# Substitutions in a nanobody against a Toprim domain-containing protein

Target, a Toprim domain-containing protein from Candidatus Thermoplasmatota: MERQELLEALGKGLREVDAVVVEGARDEEALRSLFPWVNVVRLNTGRDMVSLAEELSSLYARILVLTDFDRKGRILGRRLSHLLRSMGVAVDDALRREFASLGLVHVEELPAVIERITTQ

Starting nanobody, numbered sequentially along its chain: QVQLQESGGGLVQAGGSLRLSCAASGSTSSIVYMGWYRQAPGKEREQVAGINYRGNTNYADSVKGRFTISRDNDTVYLQMNSLKPEDTAVYYCAAIDFEEWLKNGALAYWGQGTQVTVSS

Folding the sequences together gives this model.
């Protein structure tokens, strides 16, 4: 797959969500290096998850939960997704699966993963 | 197809304030992101603040609480308060047009830069 075609597909999906929740600063930096217009929110800010979900639900209707794809990140993602849905937020599972399909484990690795799978 | 014109730079004492403006002209209807970047001599260009088409803002940690980005139509402003000598740099406005991004990837239009000098 050509790099531009992949970025176009992901970018179109990202345009459709109101915010993307990532775990930390390096994840945000990685995502913004590819998609500067995306509204990124960090999970790891010292706030409890319920308070964060309440704030997000007051601001946004559709959210991508883009925590890491290892066991810990999947658990965090499921917990946040459950809370957001209970508060009326549409959680974009399909877009998360698109990122997973790249073989992505840690979100901070996204630029390197894209380069690897598109350069052969 | 997008031209960016920065203004508002200058010399100011530490603790002072400046307000930068960036007016976008040309084919502006698909702009999804406008931001401010800065480059001090001998340093890499770094992101300072950005605002997307939904009005979501982001800030570098070094300026958070002191700088405020805002937008009125196709003009973006950076209010810089509590300025420090470390803020001395050339400040560049940048914009991302989504249609152009789809064609060519992470391209940005750049302004010519405006000098900000903070004396102690």
């Amino acid at each position: 797959m050509e790099r531009q075609e992949l970025l176009e597909a992901l970018g179109k999906g990202l345009r459709e969500v109101d915010a993307v929740v990532v775990e930390g600063a390096r994840d945000e930096e990685a995502l913004r290096s590819l998609f500067p217009w995306v509204n990124v929110v960090r999970l790891n800010t010292g706030r409890d998850m319920v308070s964060l979900a309440e704030e997000l639900s007051s601001l946004y209707a559709r959210i991508l939960v883009l925590t890491d794809f290892d066991r810990k990140g999947r658990i965090l993602g499921r917990r946040l997704s459950h809370l957001l849905r209970s508060m009326g937020v549409a959680v974009d599972d399909a877009l998360r699966r698109e990122f997973a399909s790249l073989g992505l484990v840690h979100v901070e690795e996204l630029p390197a993963v894209i380069e690897r799978i598109t350069t052969q | 197809q997008v031209q960016l014109q920065e203004s508002g730079g200058g010399l100011v004492q530490a603790g002072g304030s400046l307000r930068l403006s960036c007016a976008a002209s040309g084919s502006t209807s698909s702009i999804v992101y406008m931001g401010w970047y800065r480059q001090a001599p001998g340093k890499e260009r770094e992101q300072v603040a950005g605002i997307n088409y939904r009005g979501n803002t982001n800030y570098a940690d070094s300026v958070k609480g002191r700088f405020t980005i805002s937008r009125d139509n196709d003009t973006v402003y950076l209010q810089m308060n509590s300025l420090k000598p470390e803020d001395t740099a050339v400040y560049y406005c940048a914009a991302i047009d989504f249609e152009e991004w789809l064609k060519n990837g992470a391209l940005a239009y750049w302004g010519q830069g405006t000098q900000v000098t903070v004396s102690s």

Every structure and binding effect described here was computed rather than measured.

## Trial 1: V32→I

Binder V32, in CDR1, rested against target W37. Isoleucine came out ahead of the starting design in the prediction, and this variant became the parent for the next trial. I32 kept the same partner, so its extra methyl group probably filled the space beside the indole ring more fully.

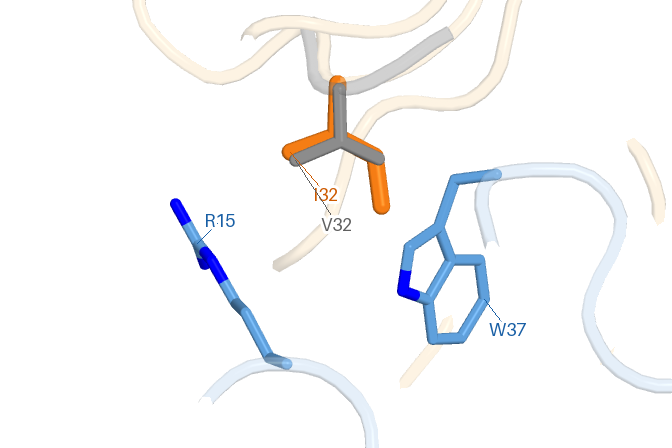
V32→I beside target R15 and W37, with the old side chain gray, the new one orange and target residues blue. Dashes in these pictures mark polar contacts in a single prediction; the text counts only contacts that most of the models share.

## Trial 2: Y53→W

In CDR2, Y53 lay against target R15 and hydrogen-bonded to its backbone. The substitution was expected to enhance affinity and was carried forward. W53 lost that bond but touched both R15 and W37 on the target, while binder R54 settled against target D18. The broader ring surface apparently outweighed the hydrogen bond.

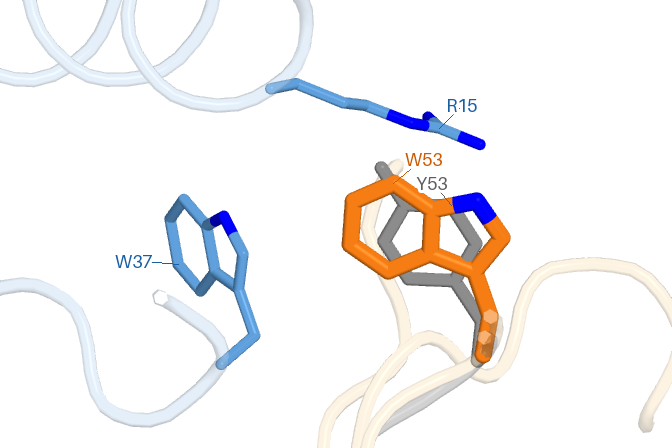
Y53→W beside target R15 and W37.

## Trial 3: W101→Y

W101, in CDR3, contacted target L7, G11, F35 and W37, and its backbone hydrogen-bonded to target Q4. Tyrosine was predicted to be harmful and was dropped. It bonded to the backbone of target L34 and still met F35 and W37, but lost Q4, L7 and G11. The smaller ring probably could not bridge the target's helix and loop.

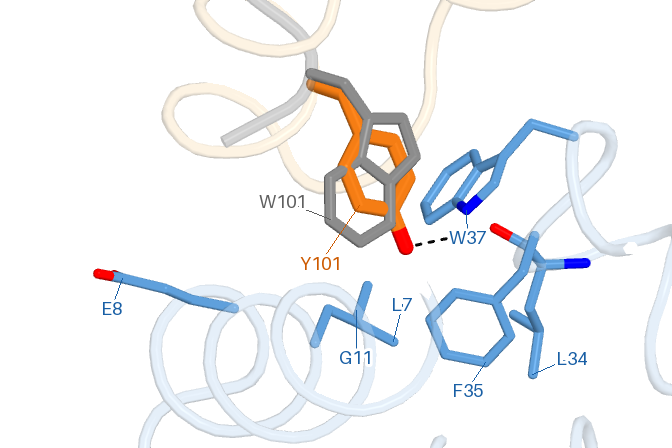
W101→Y among target L7, E8, G11, L34, F35 and W37.

## Trial 4: Y33→D/I96→D

Y33 in CDR1 covered target P36 and W37, and I96 in CDR3 also touched P36. The pair came out far behind the parent in the prediction. The variant could not be placed reliably on the target. Burying carboxylates against proline and tryptophan would likely be costly, although the two effects were not separated.

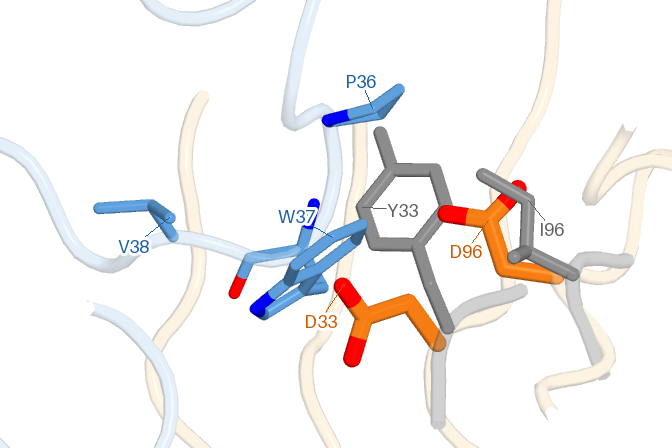
Y33→D/I96→D laid onto the parent's pose, with target P36, W37 and V38.

## Trial 5: N56→R/I96→H

N56 in CDR2 touched target N39, and binder I96 leaned on target P36. These substitutions were expected to reduce affinity sharply, and neither was kept. R56 reached target Y60 as well as N39, and H96 stayed on P36. Binder W101 and G105 lost their backbone bonds to target Q4, though binder K103 gained one. A polar ring against proline or the longer arginine may have shifted CDR3.

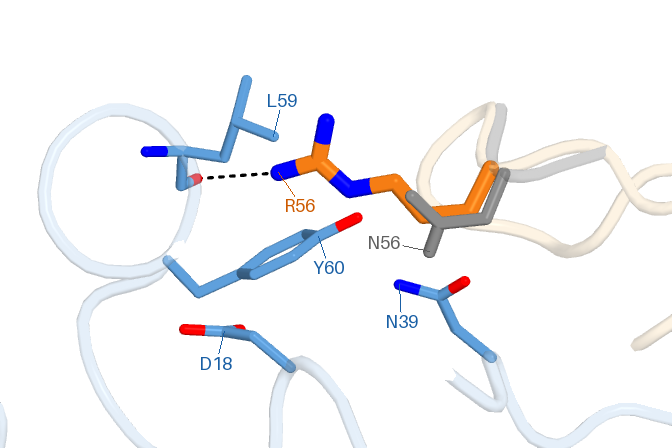
N56→R near target D18, N39, L59 and Y60.

## Trial 6: Y33→G/R54→L

Binder Y33 sat on target P36 and W37, while R54 in CDR2 formed a salt bridge with target D18 and bonded to the backbone of target R15. The prediction put this variant behind the parent. G33 made no lasting contact, and L54 only grazed target R15, V17 and D18. Despite new contacts elsewhere, binder W53 also came away from the target. Losing the ring, the charge or both could have been responsible.

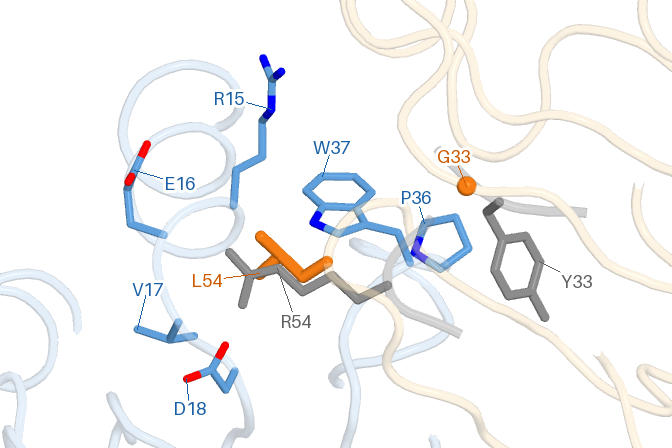
Y33→G/R54→L with target R15, E16, V17, D18, P36 and W37.

## Trial 7: I32→F/W53→Y

Binder I32 touched target W37, and binder W53 spanned target R15 and W37. The combination was predicted to be very harmful and was discarded. F32 met both R15 and W37, whereas Y53 traded its packing for a bond to the R15 backbone. Undoing trial 2 probably explained part of the loss, and phenylalanine may have added crowding.

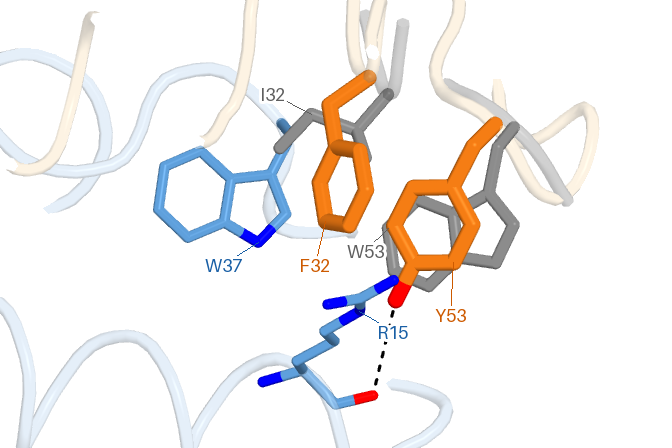
I32→F/W53→Y beside target R15 and W37.

## Trial 8: Y33→G/F98→G

Binder Y33 contacted target P36 and W37, and F98 in CDR3 lay against target K12, R15 and W37. A large reduction in affinity was expected, so the parent stayed. No dependable binding arrangement emerged. Removing both rings presumably stripped away much of the cover around W37, and the glycines may also have loosened the loops.

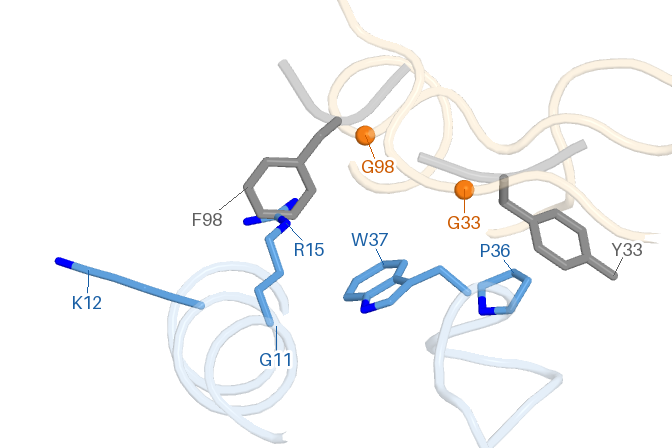
Y33→G/F98→G with target G11, K12, R15, P36 and W37.

## Trial 9: I96→H/W101→T

Binder I96 touched target P36, while binder W101 stretched from target Q4, L7 and G11 to F35 and W37. In the prediction, the variant fell far behind and was set aside. Its position on the target was uncertain. Threonine was probably too small to replace the indole, consistent with trial 3, but histidine may have contributed too.

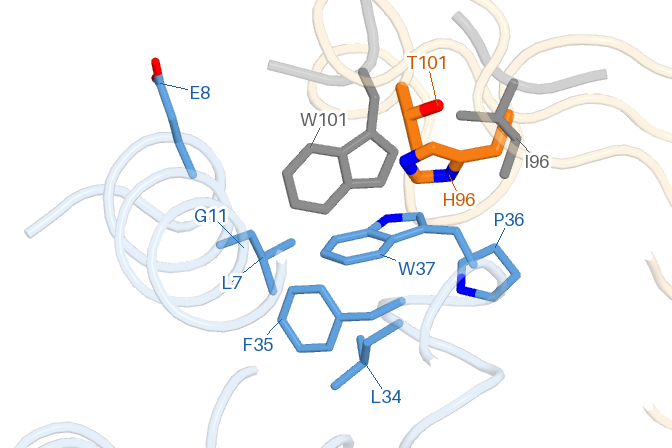
I96→H/W101→T with target L7, E8, G11, L34, F35, P36 and W37.

## Trial 10: Y33→L

The ring of binder Y33 rested on target P36 and W37. Leucine was predicted to be harmless but offered no clear gain, so the parent kept tyrosine. L33 held the same partners, although a salt bridge between framework D61 and target R42 disappeared. Position 33 seemed to need hydrophobic bulk more than aromaticity.

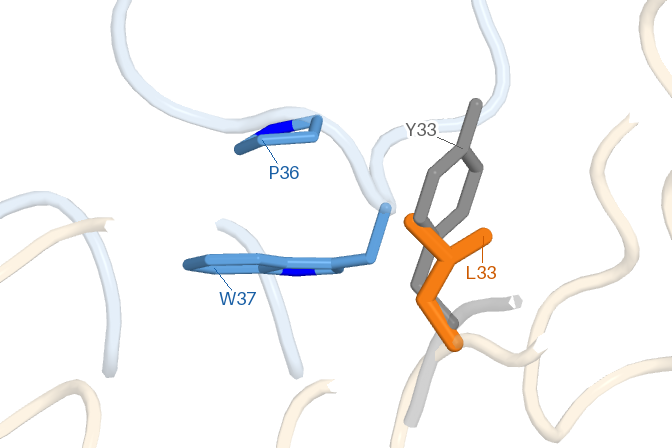
Y33→L beside target P36 and W37.

## Trial 11: I32→Y/K103→R

Binder I32 sat against target W37, and K103 in CDR3 only brushed target Q4. Together the substitutions were expected to reduce affinity greatly and were not retained. Y32 left W37 to contact and hydrogen-bond to target R15, and R103 found no stable partner. Binder L102 and G105 lost their backbone bonds to Q4. An oversized ring at 32 was a plausible cause, but arginine could also have disturbed CDR3.

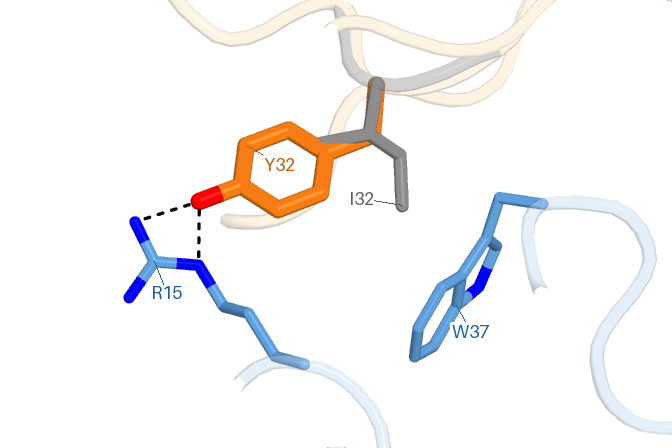
I32→Y beside target R15 and W37.

## Trial 12: R54→K/F98→W

Binder R54 paired with target D18 and bonded to the backbone of target R15, while binder F98 contacted target K12, R15 and W37. This variant came out far ahead in the prediction and became the parent. K54 kept only the salt bridge, and W98 had the same partners as phenylalanine. The contacts alone did not explain the gain. The larger indole may have offered better packing and cation–π interactions, but neither substitution was tried alone.

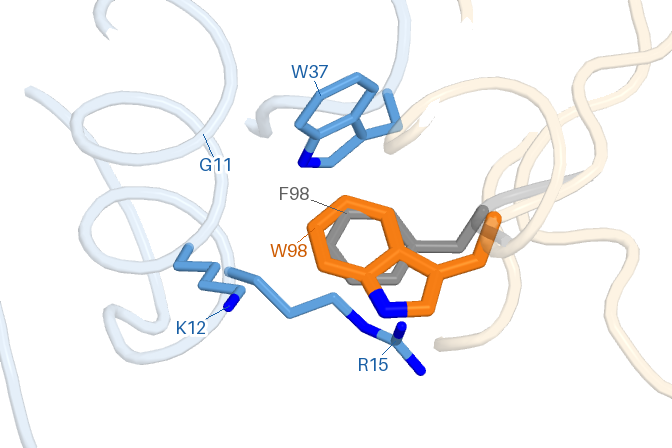
F98→W among target G11, K12, R15 and W37.

## Trial 13: L102→F/N104→I

In CDR3, L102 lay along target E8 and K12 with its backbone bonded to target Q4, which binder N104 skimmed. The pair was predicted to be harmful relative to the new parent and was dropped. Both positions kept their partners, but binder W101 and G105 lost their backbone bonds to Q4. The new side chains may have nudged the loop out of alignment with the helix.

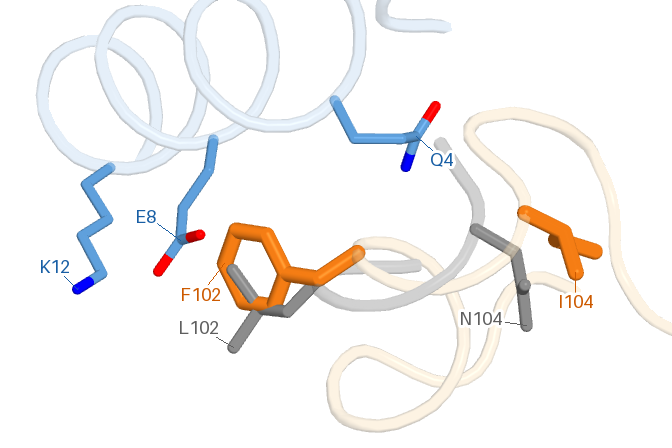
L102→F/N104→I near target Q4, E8 and K12.

## Trial 14: N104→Y

Binder N104 made only glancing contact with target Q4. Tyrosine came out about level with the parent in the prediction and was not adopted. Y104 was just as peripheral, so its ring probably added little buried surface.

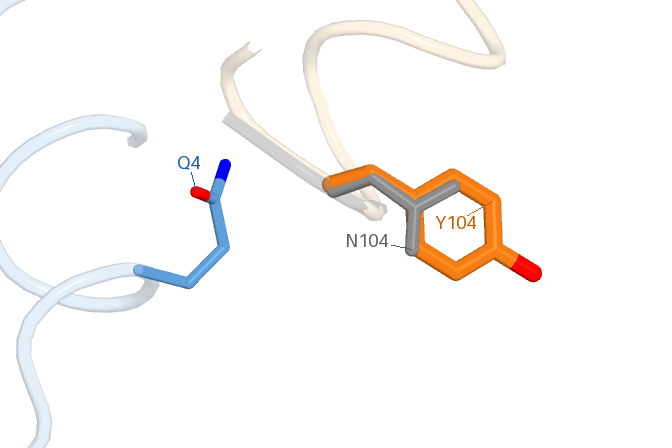
N104→Y near target Q4.

## Trial 15: N58→T/N104→G

N58 in CDR2 touched target R32, and binder N104 lay just within reach of target Q4. The substitutions were expected to reduce affinity, leaving the parent in place. T58 added a hydrogen bond to R32, and G104 remained marginal. These contacts did not account for the loss, though glycine may have made CDR3 more flexible.

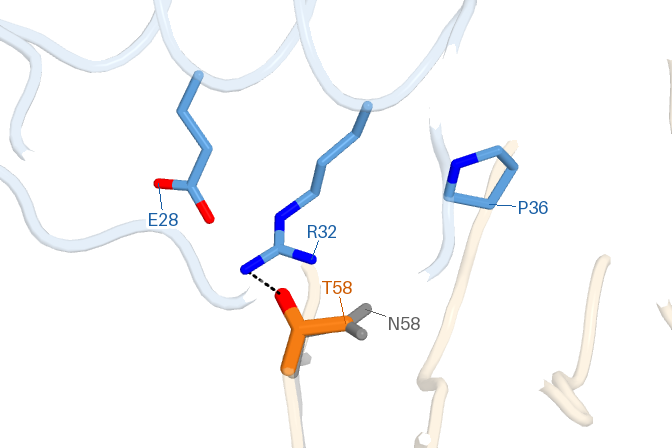
N58→T near target E28, R32 and P36.

## Trial 16: I32→L

Binder I32 rested against target W37. Its isomer leucine was predicted to be strongly harmful and was rejected. L32 still touched W37 and also reached target R15, as phenylalanine and tyrosine had. Shape probably mattered: the β-branched valine and isoleucine seemed to fit, whereas side chains that branch farther out may have crowded R15.

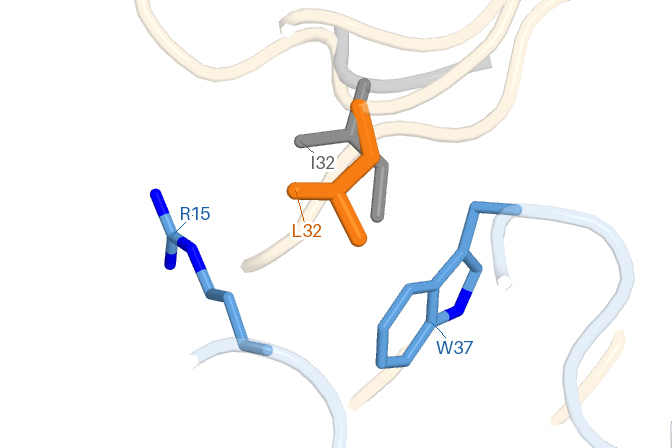
I32→L beside target R15 and W37.

## The final design and what the target wants

The best design carried V32→I/Y53→W/R54→K/F98→W and came out far ahead of the start in the prediction, with a confidently modelled interface.

Final nanobody: QVQLQESGGGLVQAGGSLRLSCAASGSTSSIIYMGWYRQAPGKEREQVAGINWKGNTNYADSVKGRFTISRDNDTVYLQMNSLKPEDTAVYYCAAIDWEEWLKNGALAYWGQGTQVTVSS

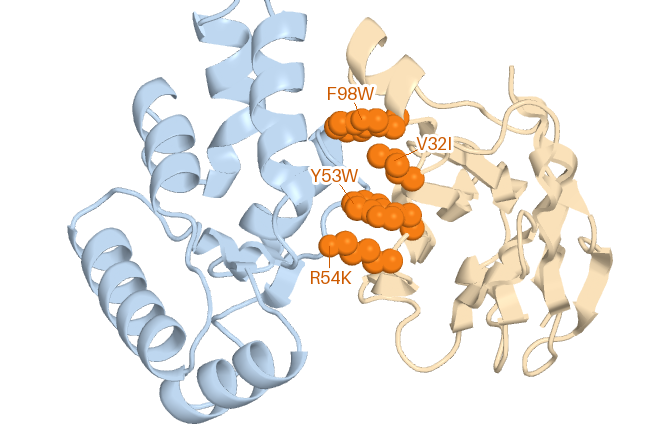
The final complex, with the target pale blue, the binder pale orange and side chains that differ from the start as orange spheres.

The predictions favored close hydrophobic cover around target P36 and W37 and the neighboring helix. On the binder, this meant isoleucine at 32, tyrosine or leucine at 33, and tryptophan at 53 and 101. Binder W98 against target K12, R15 and W37 was favored jointly with K54, which kept a positive charge beside target D18. Nonpolar I96 appeared to suit target P36, although it was never changed alone.

The predictions argued against leucine and probably aromatic rings at binder position 32, and against smaller residues at 101. Combinations that placed aspartate or glycine against the hydrophobic patch also fared poorly, as did those that disrupted the CDR3 backbone bonds to target Q4. A ring at peripheral position 104 brought no predicted benefit, and new hydrogen bonds were a poorer guide to predicted affinity than a snug fit around target W37.